# Fitting a nanobody to a dynein light chain

How can a binder grip a surface where charged and greasy side chains lie close together? On this dynein light chain from Benincaseae, the site is mostly helical and rich in acidic residues, with hydrophobic patches among them and on a neighboring strand and loop. Burying a hydrophobic patch releases water, which is favorable, while burying a charge is costly unless it finds a partner. A binder has to manage both at once.

Target sequence: MNLESRRTTNHPPPSIVKTESTDDRKPSSPSPLSKKIVIKSADMFTDMQKEAIDAAIAAFEKHSVEKDIAEQIKKEFDKNHGPTWHCIVGRNFGSYVTHETNHFVYFYLDQKAILLFKSG

Starting nanobody sequence: EVQLVESGGGLVQPGGSLRLSCAASGGSITSFRTGWFRQAPGKEREFVAAIRVFWEDTAYADSVKGRFTISADNSKNTAYLQMNSLKPEDTAVYYCAKIRFRKVEDWGQGTLVTVSS

Folding the sequences together gives this model.
Amino acid sequence: MNLESRRTTNHPPPSIVKTESTDDRKPSSPSPLSKKIVIKSADMFTDMQKEAIDAAIAAFEKHSVEKDIAEQIKKEFDKNHGPTWHCIVGRNFGSYVTHETNHFVYFYLDQKAILLFKSG
Amino acid sequence: EVQLVESGGGLVQPGGSLRLSCAASGGSITSFRTGWFRQAPGKEREFVAAIRVFWEDTAYADSVKGRFTISADNSKNTAYLQMNSLKPEDTAVYYCAKIRFRKVEDWGQGTLVTVSS
Repeated sequence: MNLESRRTTNHPPPSIVKTESTDDRKPSSPSPLSKKIVIKSADMFTDMQKEAIDAAIAAFEKHSVEKDIAEQIKKEFDKNHGPTWHCIVGRNFGSYVTHETNHFVYFYLDQKAILLFKSG
Repeated sequence: EVQLVESGGGLVQPGGSLRLSCAASGGSITSFRTGWFRQAPGKEREFVAAIRVFWEDTAYADSVKGRFTISADNSKNTAYLQMNSLKPEDTAVYYCAKIRFRKVEDWGQGTLVTVSS
């Protein structure tokens, strides 16, 4: 078994990302068809970032309670990308977390902040 | 559960045009990628085109680039495949698909397109 190639290329140490949200930030993606998205911070491949935002859109269409929205997003990512993901949904919050490299995104969907990361 | 219903298939001459529709219900087409696949007799099902409406991006198989155009109308929750310059090798059953996380989660029942003189 060749463990060295995984350690040297794909498994850097977890990083700590501080996040902050404000009401004065406007979406940078003014699609006339959908919600406004502002990505505040990401350590994640672009296609996975799109998956996260799509998952958030779907969850907000189905649920109104932020806990249920976060639960759906987390569970979908656990199922499709392996455990363990964590998701926080709210209007304004500070955060400080440790995450696996390439597995962190913090974005706004309209006025809601979504933090999604893998740690564990 | 998203249900997908294809329509618009039929018989068309080589060089002709046809527009396929995929009406979705039970979920919004803005929250997933909508794809078209096709299966010719005796062949494996192959990718044709996909649209990610929210991201305004599209993808096409090389064999259809420049001839086929995928689009969507969010008000009707419907995706479309405009097929121009049709060839006999485009003859197949065309399936609409809901794609999430690079996997097909739901398939339509298919609509037959026959290109024959």

Every structure and outcome here comes from computation, and no affinity has been measured. Numbering is sequential along each chain and follows no antibody scheme. All substitutions are in the nanobody, whose binding loops are CDR1, CDR2 and CDR3, and target residues are identified as such. Each variant is compared with the parent, the best design so far, and its substitutions are kept only if it becomes the new parent.

## 1. F101L

F101 in CDR3 nestles among target E51, E76, F77, N80 and H81. Replacing it with leucine reduces predicted binding sharply, and no reliable bound structure emerges. Leucine is still hydrophobic, so the pocket probably needs the size or flat face of the ring as well.

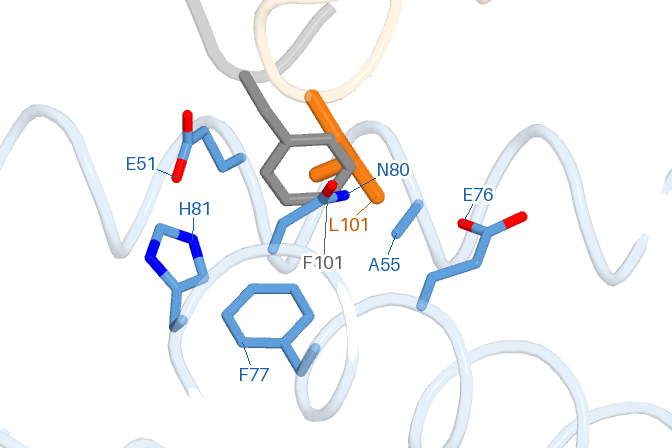
F101L beside target E51, E76, F77, N80 and H81, with the old side chain gray, the new one orange and target residues blue. Only one of the repeated predictions is pictured each time, with dashes for its possible hydrogen bonds; only those that persist from model to model count as bonds in the text.

## 2. D57E

D57 in CDR2 forms a salt bridge with target K50. With glutamate here, predicted affinity is higher, and this variant becomes the parent. The bridge persists, while the nanobody shifts and its R52 no longer lies close to the similarly charged target K50. The extra methylene may allow charge pairing with less repulsion nearby.

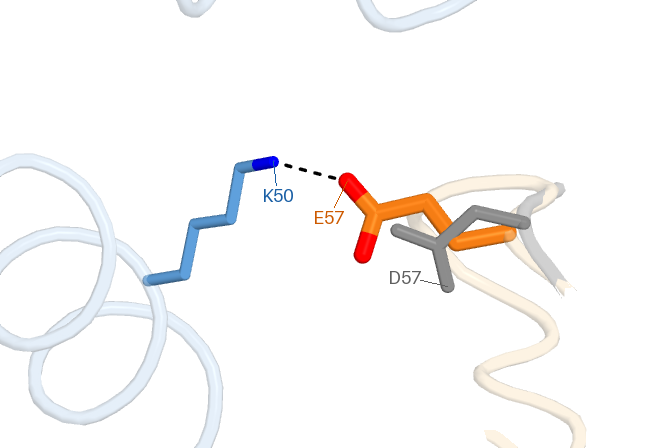
D57E and target K50, with the two designs superposed.

## 3. F54E

F54 in CDR2 rests against target K35, I37 and I57. The calculation strongly disfavors glutamate here and cannot place the nanobody with confidence. Despite the nearby lysine, the isoleucines make this a greasy patch, where a carboxylate would probably lose water and gain little in return.

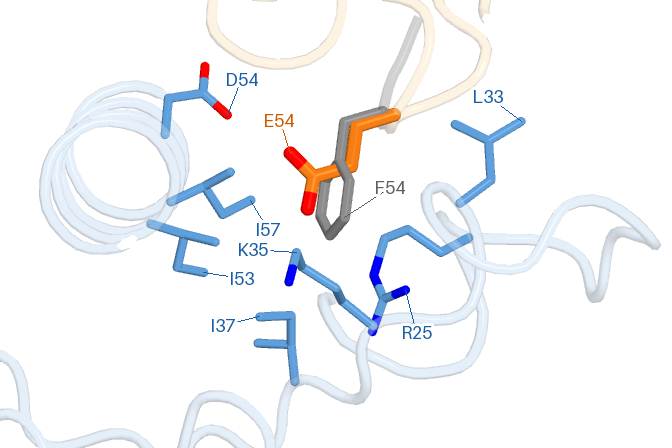
F54E near target K35, I37 and I57, with the two designs superposed.

## 4. S31D and K103S

S31 in CDR1 sits against target A58, and K103 in CDR3 hydrogen-bonds to target N80. Changing them to aspartate and serine makes predicted affinity far lower, with no dependable binding geometry. Aspartate may be repelled by the acidic helix, and serine may be too short to reach its partner, but the effects cannot be separated.

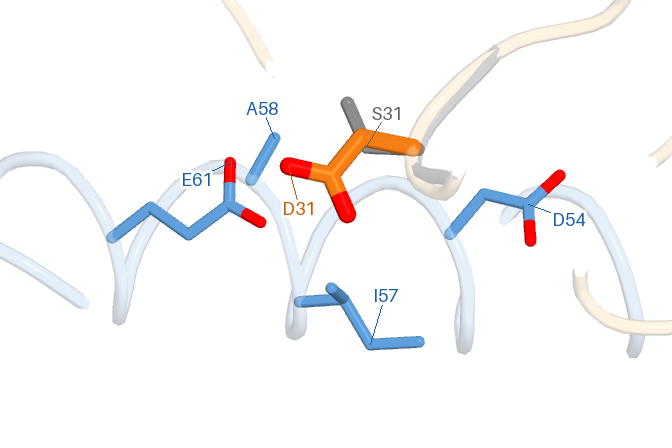
S31D near target D54, I57, A58 and E61, with the two designs superposed.

## 5. T30L

T30 in CDR1 leans on L33, in a target loop. The leucine variant outperforms the parent in silico and replaces it. L30 keeps that contact, and a shift of the nanobody brings its S31 against target I57. A fully nonpolar side chain plausibly suits the neighboring leucine better, though the repositioning may matter as much.

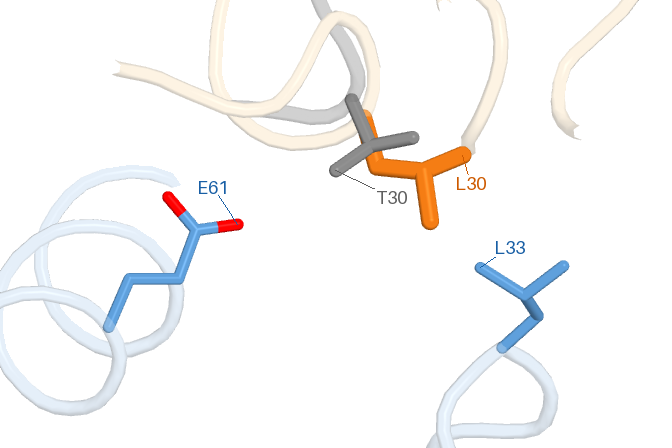
T30L with target L33 and E61.

## 6. S31N and R102A

S31 now touches target I57 and A58, while R102 in CDR3 pairs with target D47. Asparagine and alanine at these positions are predicted to weaken binding. In the shifted complex, N31 hydrogen-bonds to target E61 and A102 only grazes target E51. The new bond apparently fails to repay the lost packing, the lost salt bridge, or both.

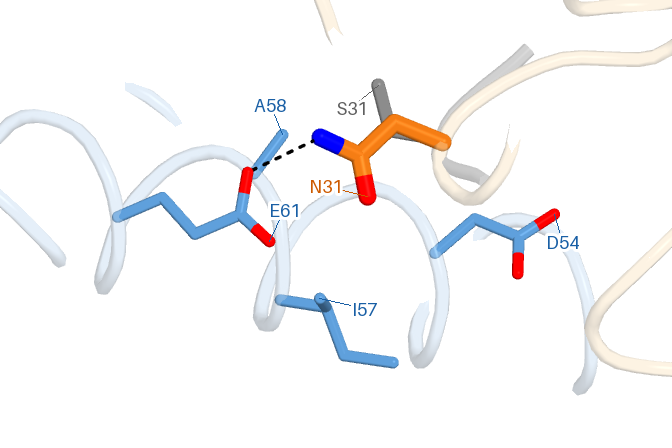
S31N among target D54, I57, A58 and E61.

## 7. V53L and F54L

In CDR2, V53 has no lasting contact with the target, whereas F54 covers target K35, I37 and I57. Predicted binding is improved when both become leucine, and the pair is carried forward. The nanobody resettles, with L53 brushing target P32 and L54 lying against target I37. A smaller hydrophobic group at 54 may seat the loop better, but neither substitution can take the credit alone.

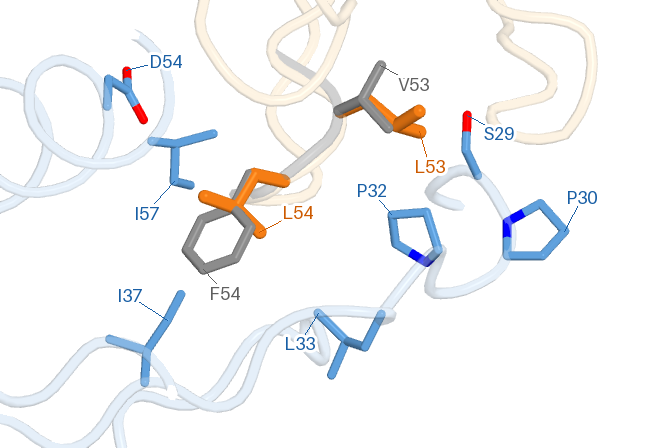
V53L and F54L near target P32, L33, I37 and I57, with the two designs superposed.

## 8. E56F

E56 in CDR2 lightly touches target P30 and S31. Phenylalanine leaves predicted binding essentially unchanged, so the parent stays. The nanobody moves, but the ring finds no consistent partner. A hydrophobic side chain presumably helps only when it has a surface to bury.

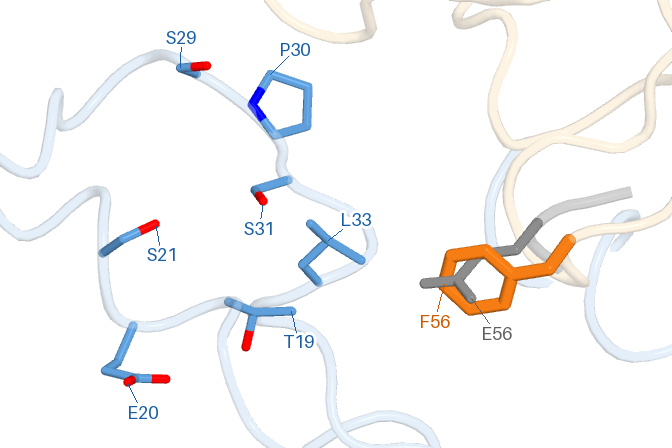
E56F near target S29, P30, S31 and L33.

## 9. R52Y and F101H

R52 in CDR2 forms salt bridges with target D47 and D54 and lies along target K50, while F101 occupies the pocket by target F77. The variant with tyrosine and histidine underperforms badly in silico, yielding no trustworthy complex. Lost charge pairing and a more polar ring in the pocket are both plausible causes.

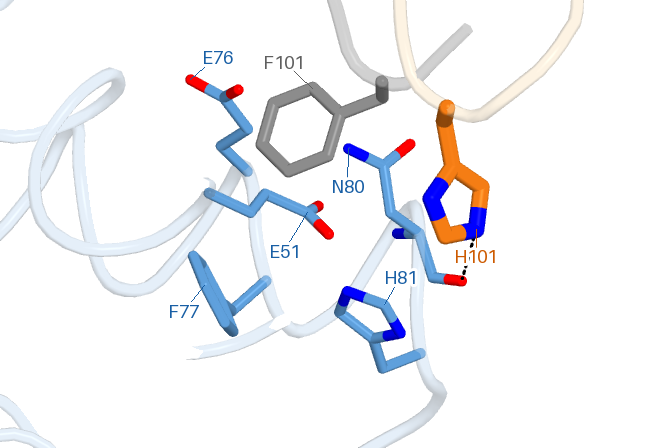
F101H among target E51, E76, F77, N80 and H81.

## 10. S28W and S31V

In CDR1, S28 makes a backbone hydrogen bond with target E61, and S31 contacts target I57 and A58. With tryptophan and valine in their places, predicted affinity is about the same. The nanobody shifts so that W28 meets target P32 and V31 meets target D54 and I57. These contacts may simply offset the ones given up.

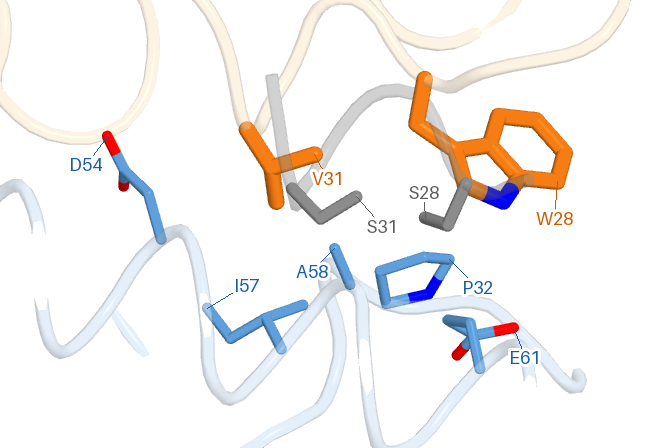
S28W and S31V with target P32, D54, I57, A58 and E61.

## 11. L53F

L53 in CDR2 has only a glancing contact with target P32. The calculation has no clear preference between phenylalanine and leucine here. F53 holds no persistent contact, which suggests that this position lies at the edge of the interface, where extra bulk buys little.

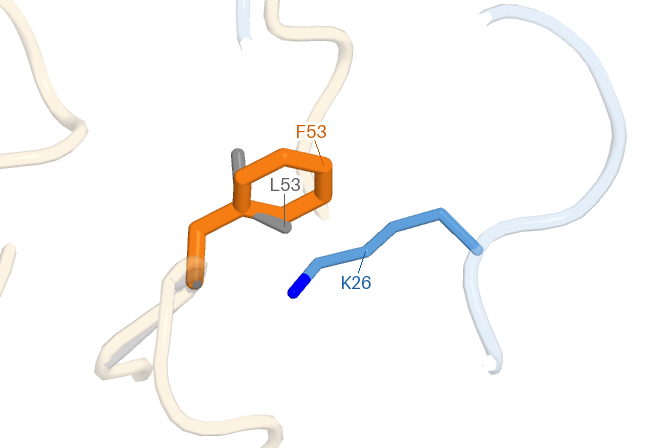
L53F and target K26, with the two designs superposed.

## 12. L30F and K103R

L30 skims target K35, D54 and I57 in the current parent, and K103 hydrogen-bonds to target N80. Predicted binding is reduced when they become phenylalanine and arginine. R103 keeps the hydrogen bond, but F30 only brushes target D54, and the displaced nanobody loses the salt bridge from its CDR1 residue R33 to target D47. The rigid ring may fit poorly, although this pair alone cannot establish that.

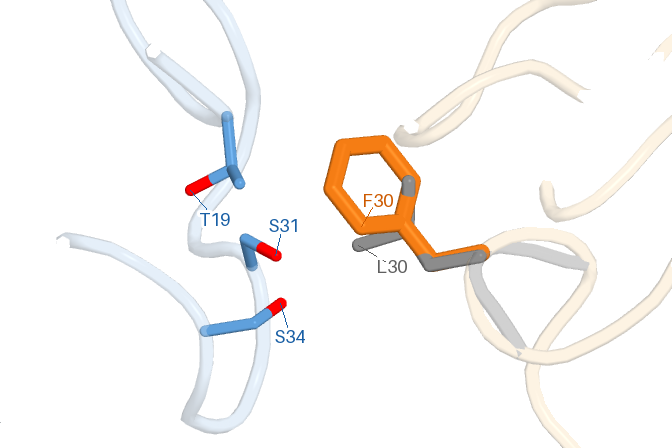
L30F near target T19, S31 and S34, with the two designs superposed.

## 13. E56D and F101H

E56 lies loosely against target P30 and S31, and F101 sits in its CDR3 pocket. Aspartate and histidine together give a much lower predicted affinity. D56 grazes target R25, while H101 hydrogen-bonds to target E51, E76 and N80 but no longer packs against target F77 or H81. The nanobody also shifts, breaking the bond from K103 to target N80.

Histidine is the likelier cause, since position 56 accepts a more drastic change in variant 8 and every variant lacking F101 fares poorly. New hydrogen bonds, which must compete with water, seem to be a poor trade for this ring's packing.

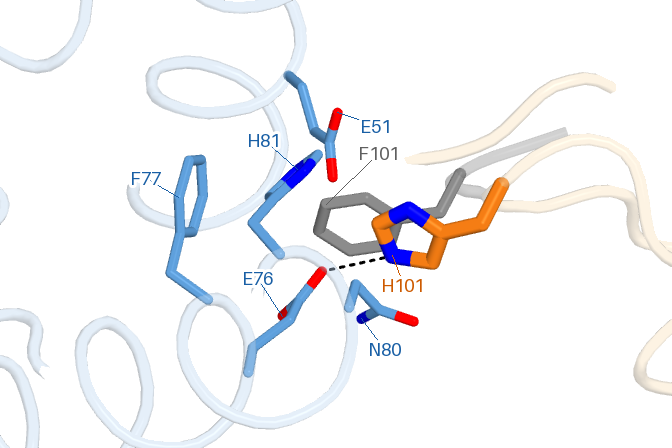
F101H with target E51, E76, F77, N80 and H81.

## 14. R33K and R102G

R33 forms a salt bridge with target D47, which R102 only just reaches in this parent. Substituting lysine and glycine, respectively, leaves predicted binding about where it was. Neither new residue maintains a target contact. These links therefore seem dispensable here, perhaps because R52 still pairs with the same aspartate.

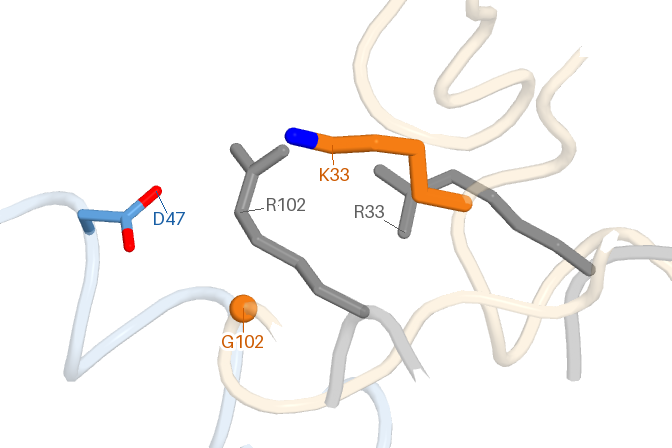
R33K and R102G near target D47.

## 15. L54F and K103S

L54 rests on target I37, and K103 bonds to target N80. The combination of phenylalanine and serine is disfavored by the calculation. F54 regains its contacts with target K35 and I57 alongside I37, while S103 has no stable partner. The cost could lie in the lost hydrogen bond, the bulkier ring, or both.

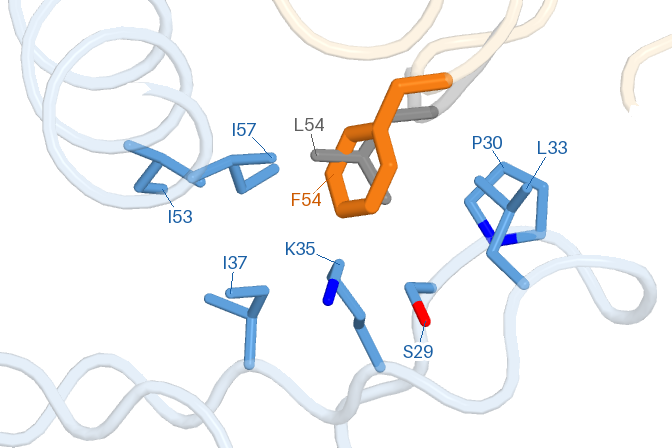
L54F near target L33, K35, I37 and I57.

## 16. K103R

Here the hydrogen bond donor to target N80, K103, becomes arginine with no other substitution. Predicted affinity is effectively unchanged. R103 makes the same bond, so either long, basic side chain appears to serve. This also points to L30F as the likely source of the loss in variant 12.

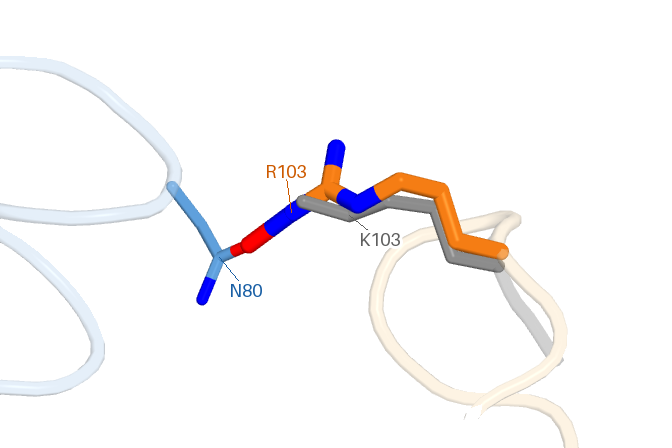
K103R beside target N80.

## 17. L54Y

L54, the CDR2 contact with target I37, becomes tyrosine. This variant underperforms in silico. Y54 lies against target I37 and I57 and hydrogen-bonds to the backbone of target K35, but the nanobody moves and R33 loses its bridge to target D47. Because variant 14 tolerates losing that bridge, a poorer fit of the large, partly polar ring is the more plausible explanation.

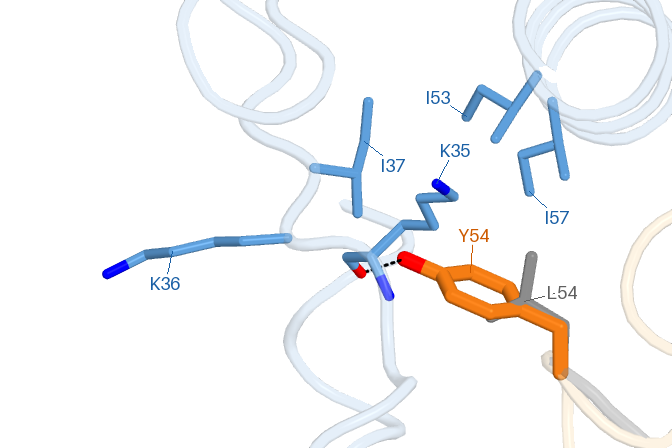
L54Y near target K35, K36, I37, I53 and I57.

## 18. R52H and E105Q

R52 pairs with target D47 and D54 and lies against target K50, whereas E105 in CDR3 makes no sustained contact. Histidine and glutamine at these positions are predicted to strengthen binding, and this variant becomes the parent. H52 packs against target D54 and hydrogen-bonds to it, Q105 stays clear of the target, and the bridge from R33 to target D47 disappears.

The contacts do not readily explain the gain. Histidine may fit better beside the positive target K50, or removing a negative charge at 105 may ease long-range repulsion from the acidic site. Neither substitution is tested alone.

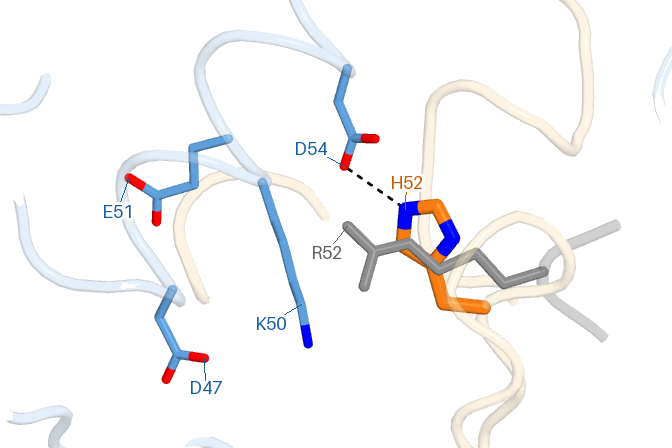
R52H among target D47, K50, E51 and D54.

## 19. A59S and R102H

A59 in CDR2 has no regular target contact, and R102 forms a salt bridge with target D47 in this parent. With serine and histidine, the variant performs about equally in silico and is not kept. S59 finds no partner, H102 hydrogen-bonds to target D47, and framework residue N74 comes to rest on target L33. Position 102 again appears tolerant.

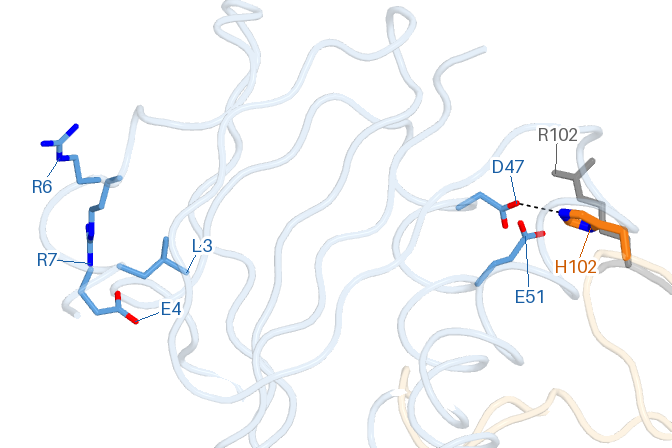
R102H near target D47 and E51.

## What this target wants from a binder

The best design is variant 18, which carries T30L, R52H, V53L, F54L, D57E and E105Q. Its modelled interface is confident, and its predicted binding is far better than that of the starting nanobody.

Final nanobody sequence: EVQLVESGGGLVQPGGSLRLSCAASGGSILSFRTGWFRQAPGKEREFVAAIHLLWEETAYADSVKGRFTISADNSKNTAYLQMNSLKPEDTAVYYCAKIRFRKVQDWGQGTLVTVSS

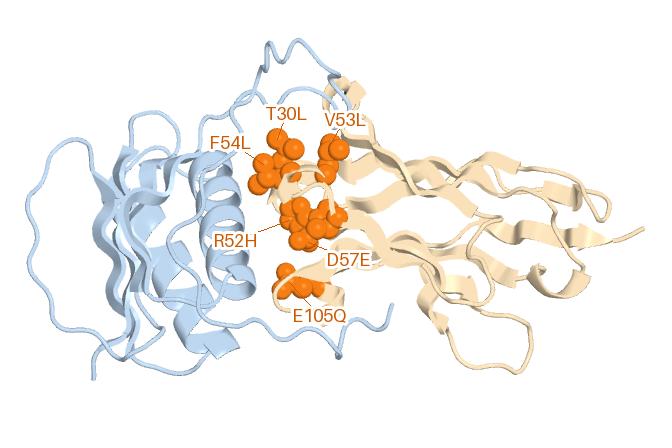
The whole final complex, with the target pale blue, the nanobody pale orange and side chains that differ from the start as orange spheres.

The predictions favor phenylalanine at binder position 101, in the pocket lined by target E51, E76, F77, N80 and H81. They also favor moderately sized aliphatic side chains on the greasy patch, with L30 on target L33 and L54 on target L33 and I37. Binder S31 fits against target I57 and A58. W55 packs on target K50 and I53 and bonds to target D54, while R100 touches target A55 and pairs with target E76, but neither of these binder residues is varied, so their importance is untested.

Among the polar contacts, the calculation prefers glutamate to aspartate at 57, opposite target K50, and accepts lysine or arginine at 103, opposite target N80. Histidine at 52, facing target D54, is favored in combination with Q105. Positions 33, 53, 56 and 102 appear to allow some variation.

The predictions argue against leucine or histidine at 101, against glutamate or tyrosine at 54, and probably against phenylalanine at 30. Aspartate or asparagine at 31 and serine at 103 are also suspect, though they appear only in paired substitutions. Overall, the calculation favors well-fitted hydrophobic side chains with suitable polar partners around them, and extra hydrogen bonds or salt bridges do not by themselves raise predicted affinity.